# Side-chain substitutions in a minibinder against 7-cyano-7-deazaguanine reductase

The surface covered by the binder consisted of an exposed β-strand edge, the face of a neighboring helix and several nearby loops. It belonged to the target, NADPH-dependent 7-cyano-7-deazaguanine reductase from Actinomycetes.

Target sequence: MDAGGLETFPAPAGIGVVRFRTAELTAFCPVTAQPDLYAMDFGYLPDDRCLESKSFKLYLHSFRDRGIFCETLAVTLLQDLVAVLRPRAATVRLEQQVRGGLVLHAQADHEGGVR

Starting binder, 71 residues: NPGYKVKARVTAPGGTQINIDLNDPNMLKELKKDMKKFIKKEKKVLSKKEFKDFKKELKIILIQYLDFVSQ

Structure prediction before any mutation:
Amino acid sequence: MDAGGLETFPAPAGIGVVRFRTAELTAFCPVTAQPDLYAMDFGYLPDDRCLESKSFKLYLHSFRDRGIFCETLAVTLLQDLVAVLRPRAATVRLEQQVRGGLVLHAQADHEGGVR
Amino acid sequence: NPGYKVKARVTAPGGTQINIDLNDPNMLKELKKDMKKFIKKEKKVLSKKEFKDFKKELKIILIQYLDFVSQ
């Protein structure tokens, strides 16, 4: 998966955990071809790079045209973000409101020591 | 994929939850057992229409878990 639009900048000295949250991540369900709406929470502990927020918002917007399941989306987001940030640790959480009153949560976690 | 832990949770409208460890090689066996209990509990608390909608959406969720493990 190509994360070519994501931009980074040097992490400020002394920075701790960085978080990005949005209620407006959209993709399509591969089974029904209907939109799936997600709340997304991304948190990471920087090594030497931080994520530029405008490029991240554009990157997230690009999934609106993509058929992908919740769990695969969580992993895809984590993989792309880890590749550009190389963080000490990172977590992607997704929450999806589904018809039938179901709520689906998926979480993908990365530990940088695996490098 | 080394270094990634993946887990999921499904919460039903009646409040019942299933937690799924997507890294567990026995995930599908555990899911089958949990699914029977999940459906039984929710049938007791959902209206007929709500239960029909619940089962329809649950089928879609099961397809996505099967797709995930096939990768």

The binder's first strand paired with the target's strand edge through backbone hydrogen bonds, while its second helix lay across target Val31, Phe69, Glu71, Arg99 and Leu102. All structures and outcomes described here were computed, and none was confirmed by experiment. Each candidate was made by substitution in the best binder so far, called the baseline, and was compared with it.

## 1. Val10→Ile + Glu30→Lys

Predicted affinity rose with Val10→Ile + Glu30→Lys, and this candidate became the baseline. Like valine, Ile10 only grazed target Leu102, Val103 and Leu104. Position 30, in the binder's first helix, made no lasting target contact despite its reversal of charge. The contacts did not explain the gain, and neither substitution could be credited alone.

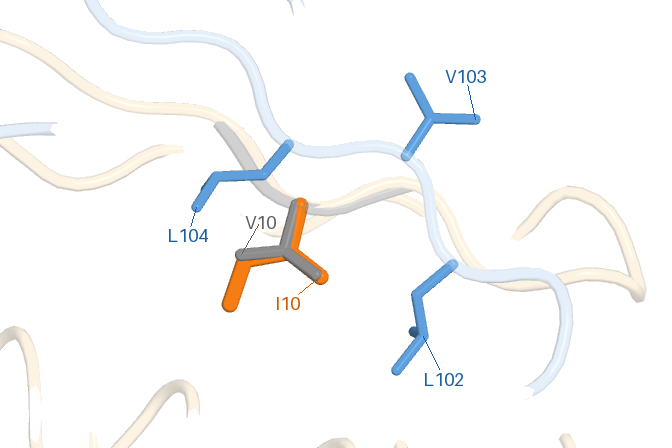
Val10→Ile beside target Leu102, Val103 and Leu104, with the old side chain gray, the new one orange and target residues blue. Each close-up shows one of several predicted models, with close polar atoms joined by dashes; the text follows the consensus of the predictions, so the two can differ.

## 2. Tyr4→Gln + Arg9→Met

Tyr4→Gln + Arg9→Met was predicted to impair binding and was dropped. The binder's loop residue Tyr4 had rested against target Leu78, Gln79 and His110. Glutamine kept Leu78 and hydrogen-bonded to Gln79 but lost His110, while Met9 preserved the backbone bond to target His105. Removing the broad aromatic ring may have been the cost, although the substitutions were not separated.

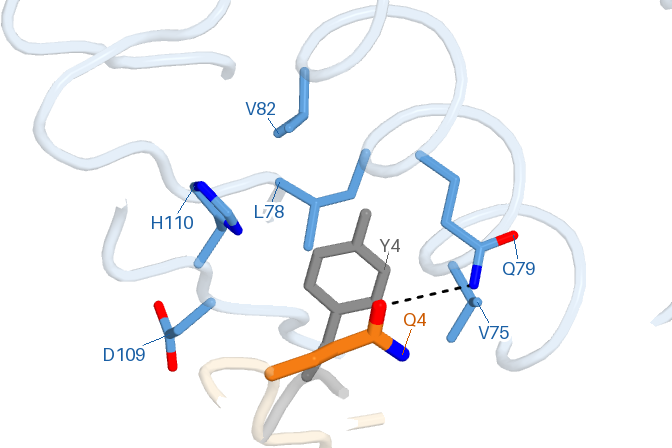
Tyr4→Gln near target Leu78, Gln79 and His110.

## 3. Lys7→Arg

Lys7→Arg left predicted affinity about the same, so the baseline stood. This strand position kept its backbone bond to target Gln107, and arginine added side-chain contact there and a salt bridge to target Asp109. Exposed charges are already well solvated, which may explain why pairing them brought no clear benefit.

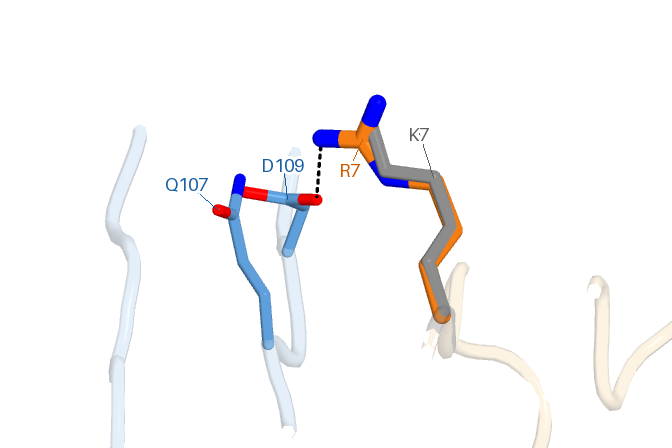
Lys7→Arg alongside target Gln107 and Asp109.

## 4. Ala12→Ile

With Ala12→Ile, predicted affinity fell, and alanine was retained. Near the end of the binder's first strand, Ala12 had scarcely reached target Gly101 and Leu102. Isoleucine pressed against Leu102, but binder Phe38 and Ile61 lost their contacts with that leucine. The larger side chain appeared to displace existing packing.

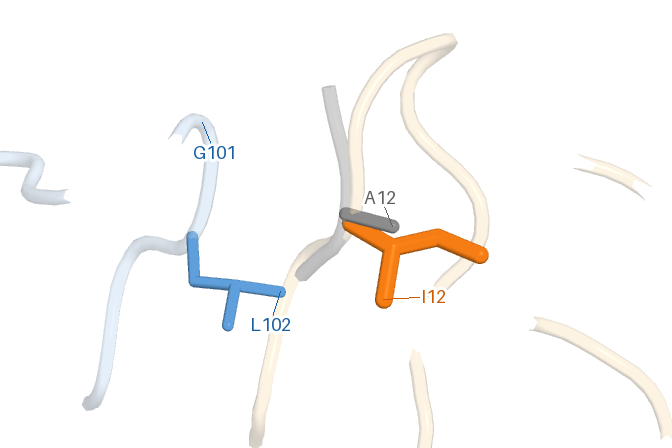
Ala12→Ile beside target Gly101 and Leu102.

## 5. Glu57→Lys + Phe68→Leu

Predicted affinity fell sharply with Glu57→Lys + Phe68→Leu, both in the binder's second helix, and the pair was discarded. Glu57 had lain against target Arg99. Lysine reached target Val98 and hydrogen-bonded to the Arg99 backbone, but also brought like charges together. Leu68 kept contact with target Glu71 and lost Val75. Charge repulsion, shorter hydrophobic reach or both could have been responsible.

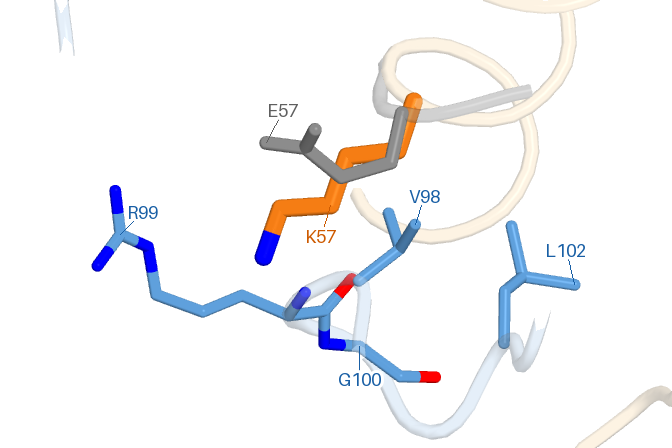
Glu57→Lys near target Val98, Arg99, Gly100 and Leu102.

## 6. Val6→His

Val6→His was predicted to impair binding severely and was not kept. Valine had pointed from the binder's strand toward target Val75, and histidine touched both Val75 and Ala108. This small nonpolar patch probably accommodated a compact, strand-favoring valine better than a larger polar ring.

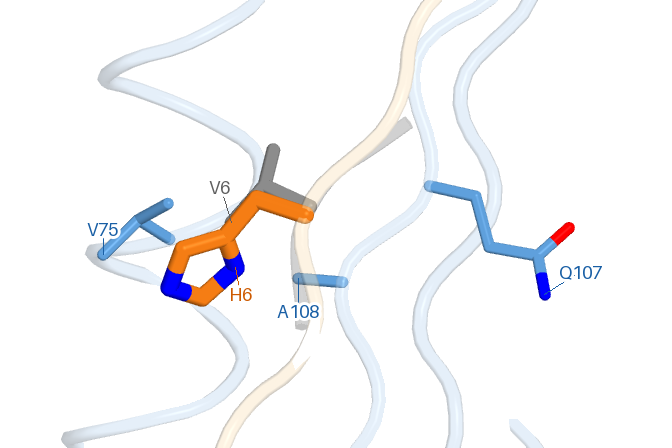
Val6→His among target Val75, Gln107 and Ala108.

## 7. Ile10→Val + Leu22→Tyr

Ile10→Val + Leu22→Tyr was predicted to improve binding, and both joined Lys30 in the baseline. The binder's loop residue Leu22 had simply touched target Glu71, whereas tyrosine also hydrogen-bonded to it. The restored Val10 settled against target Leu102, and binder Gln64 replaced Tyr65 as a hydrogen-bond partner of Glu71. A hydroxyl plausibly suited that carboxylate, although the tyrosine was never tested alone.

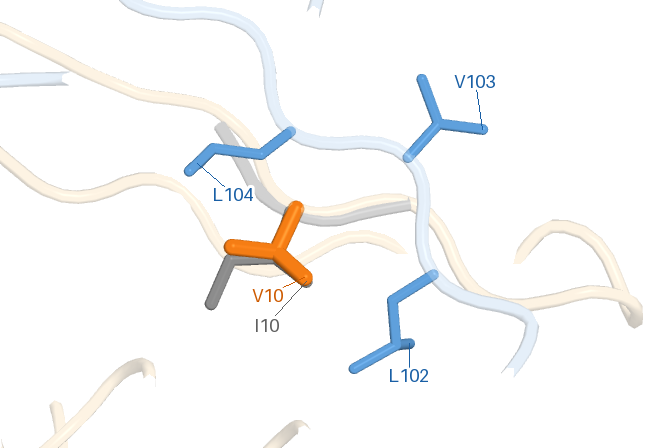
Ile10→Val beside target Leu102, Val103 and Leu104.

## 8. Ala12→Val

Predicted affinity was essentially unchanged by Ala12→Val, and the baseline kept alanine. Valine made firmer contact with target Leu102 and, unlike isoleucine earlier, did so without displacing binder Phe38. The position seemed to tolerate a modest increase in size without rewarding it.

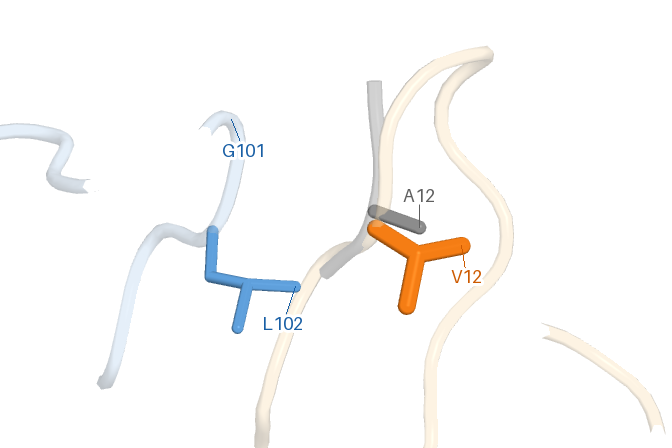
Ala12→Val next to target Gly101 and Leu102.

## 9. Phe54→Met

With Phe54→Met, predicted affinity rose, and methionine was carried forward. Both side chains reached from the binder's second helix to target Leu102, so the contacts offered no explanation. A flexible methionine may have fitted around the leucine more easily than a rigid ring.

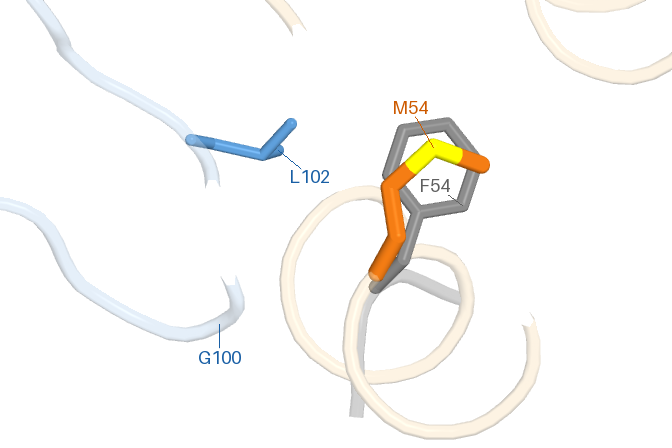
Phe54→Met near target Gly100 and Leu102.

## 10. Ala8→Ser + Met54→Gln

The candidate carrying Ala8→Ser + Met54→Gln fell in predicted affinity and was set aside. In the binder's strand, serine kept alanine's contact with target Ala106 and added a hydrogen bond to target Glu71. Gln54 still touched target Leu102, but binder Pro13 lost contact with target Gly101. Both substitutions put polar groups against nonpolar ones, and the cost of shedding water at either may have outweighed the new bond.

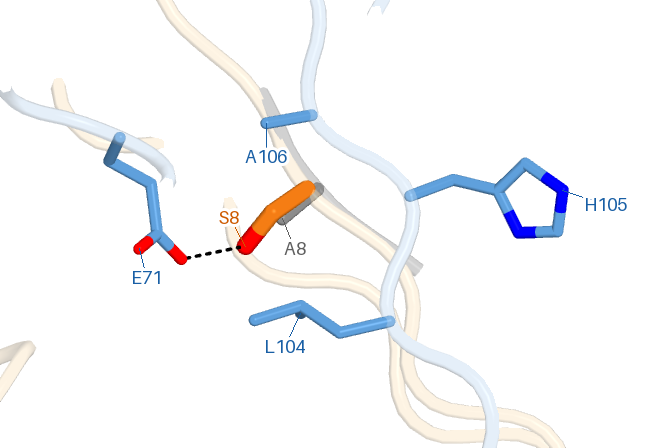
Ala8→Ser among target Glu71, Leu104, His105 and Ala106.

## 11. Gln64→Thr

Gln64→Thr was predicted to impair binding, so glutamine stayed. From the binder's second helix, Gln64 had leaned on target Phe69 and hydrogen-bonded to target Glu71. Threonine kept only the Phe69 contact, probably because it was too short to reach the carboxylate. Its β-branched shape is also less favorable in helices.

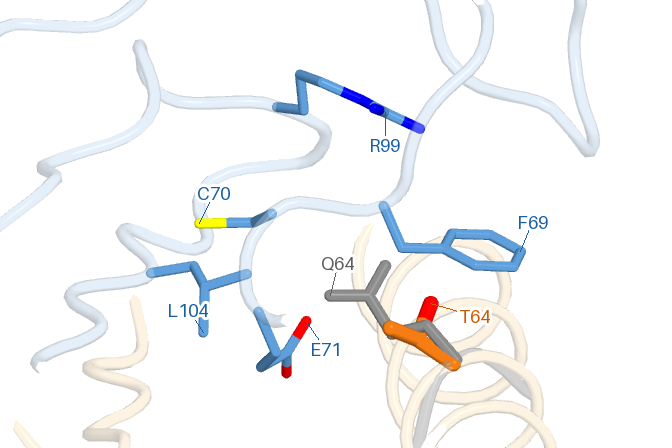
Gln64→Thr near target Phe69, Cys70 and Glu71.

## 12. Gln64→Lys

Predicted affinity also fell with Gln64→Lys, leaving the baseline as it was. Lysine touched target Phe69 and Glu71 but did not reproduce glutamine's hydrogen bond, and binder Ile60 lost contact with target Val31. Taken with the threonine result, this suggested that a well-placed amide mattered more here than length or complementary charge.

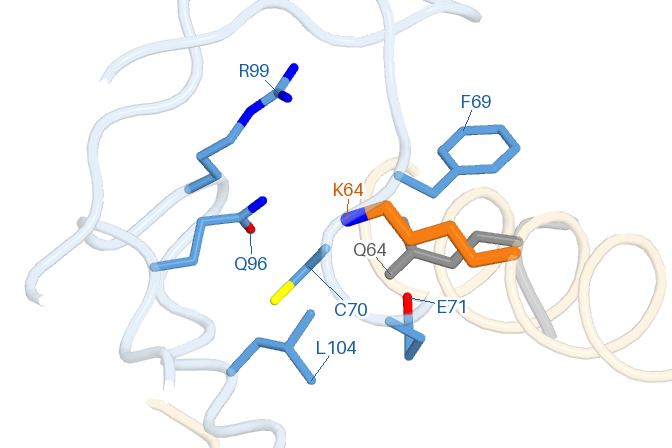
Gln64→Lys near target Phe69, Glu71 and Arg99.

## 13. Ala8→Pro

Ala8→Pro caused a large fall in predicted affinity and was rejected. Position 8 exchanged its contact with target Ala106 for one with Glu71, while binder Tyr4, Glu57 and Phe68 lost contact with target Val75, Leu102 and Thr72, respectively. Proline restricts the backbone and lacks an amide hydrogen, so it probably distorted the pairing strand. New contacts elsewhere, including a salt bridge from binder Lys7 to target Asp109, did not compensate.

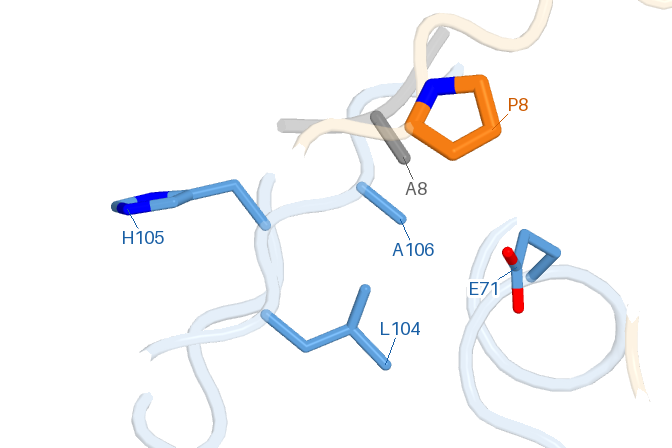
Ala8→Pro among target Glu71, Leu104, His105 and Ala106.

## 14. Lys5→Asn + Thr11→Trp

Together, Lys5→Asn + Thr11→Trp were predicted to impair binding greatly, and neither was kept. Their backbone bonds to target Asp109 and Val103 survived. Tryptophan added contact with target Val103 and His105, but binder Val6 parted from target Val75. The bulky ring or asparagine's weak preference for strands may have shifted the pairing.

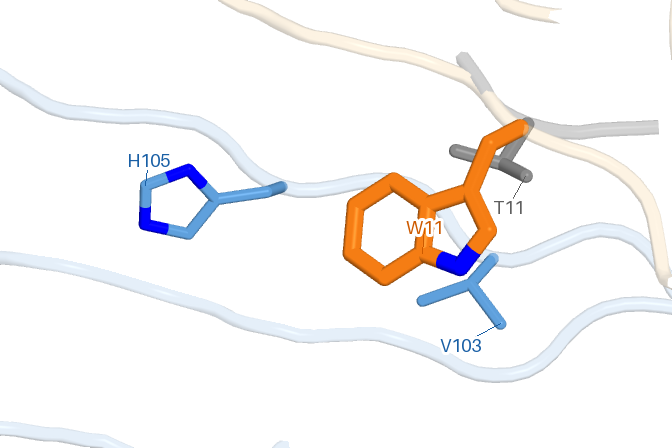
Thr11→Trp beside target Val103 and His105.

## 15. Met54→Val

After Met54→Val, predicted affinity held about level, and methionine remained. Valine maintained the contact with target Leu102, and binder Asp53 gained one with target Gly100. The position therefore seemed to accept nonaromatic hydrophobic side chains of quite different length and flexibility.

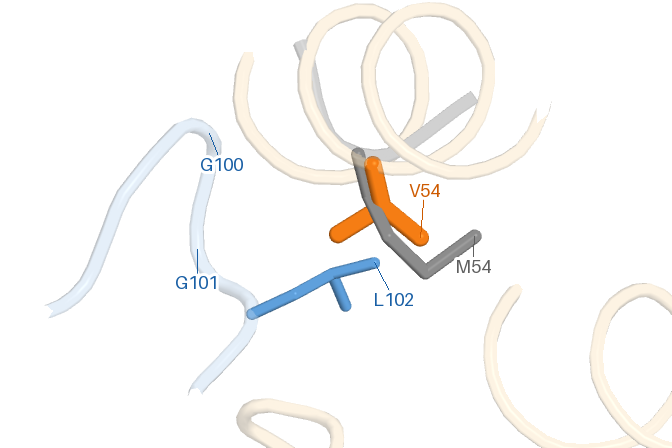
Met54→Val near target Gly100, Gly101 and Leu102.

## 16. Ala12→Leu + Met54→Phe

With Ala12→Leu + Met54→Phe, predicted affinity fell steeply, and the baseline was retained. Leu12, like alanine, only brushed target Gly101 and Leu102. Phe54 touched target Gly100 as well as Leu102, but binder Val10 and Phe38 lost their contacts with that leucine. Phenylalanine had already fared worse than methionine, and the added bulk at position 12 may have compounded the problem by crowding its neighbors.

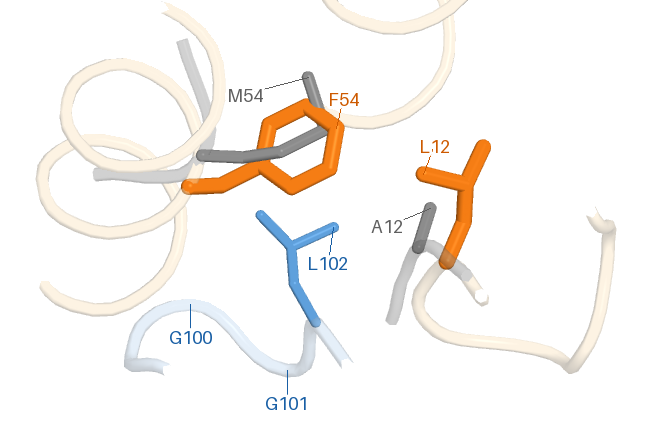
Ala12→Leu + Met54→Phe around target Gly100, Gly101 and Leu102.

## 17. Lys5→Arg + Leu28→Lys

Lys5→Arg + Leu28→Lys made no appreciable difference to predicted affinity and was not adopted. Arginine preserved both the positive charge and the backbone bond to target Asp109. Position 28, in the binder's first helix, had no persistent target contact with either side chain. Binder Ile61 gained contact with target Leu102, without evident benefit.

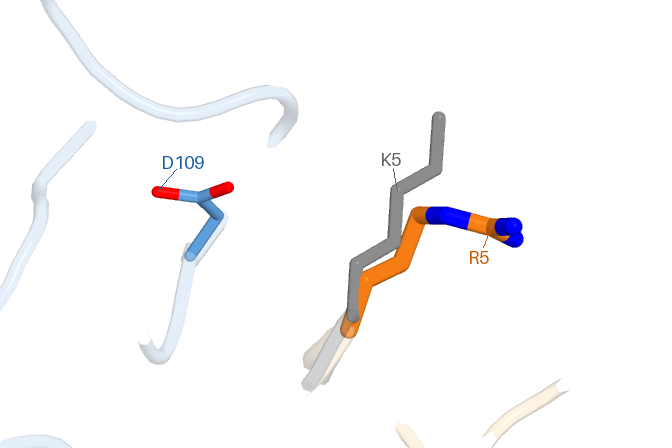
Lys5→Arg alongside target Asp109.

## What this target favors in a binder

The best design was candidate 9, which differed from the start by Leu22→Tyr + Glu30→Lys + Phe54→Met. Its predicted affinity was far higher than that of the starting binder, and its interface was modelled with confidence.

Final binder: NPGYKVKARVTAPGGTQINIDYNDPNMLKKLKKDMKKFIKKEKKVLSKKEFKDMKKELKIILIQYLDFVSQ

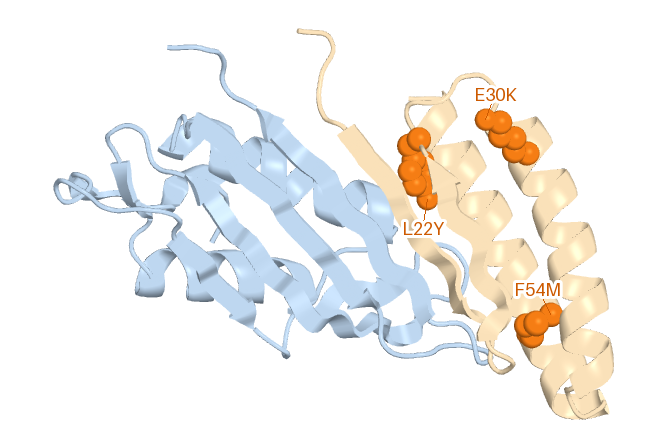
The final complex, with the target pale blue, the binder pale orange and the side chains that differ from the start shown as orange spheres.

The predictions favored a regular binder strand, with positions 5, 7, 9 and 11 bonded through the backbone to target Asp109, Gln107, His105 and Val103. Between and just beyond these positions, they favored small nonpolar side chains: valine at 6 against target Val75, alanine at 8 against target Ala106, and alanine or valine at 12.

Around target Leu102, the preferred arrangement was an uncrowded hydrophobic cluster of binder Val10, Phe38, Leu58 and methionine or valine at 54. Target Glu71 was best served by hydrogen bonds from binder Gln64 and, probably, Tyr22. Evidence from paired substitutions also supported keeping the binder's aromatic Tyr4 and Phe68 against the target helix and its acidic Glu57 opposite target Arg99.

The predictions disfavored proline at 8, histidine at 6, side chains larger than valine at 12 and loss of the amide at 64. Added contacts were often of no predicted value, particularly when they came at the expense of packing already in place.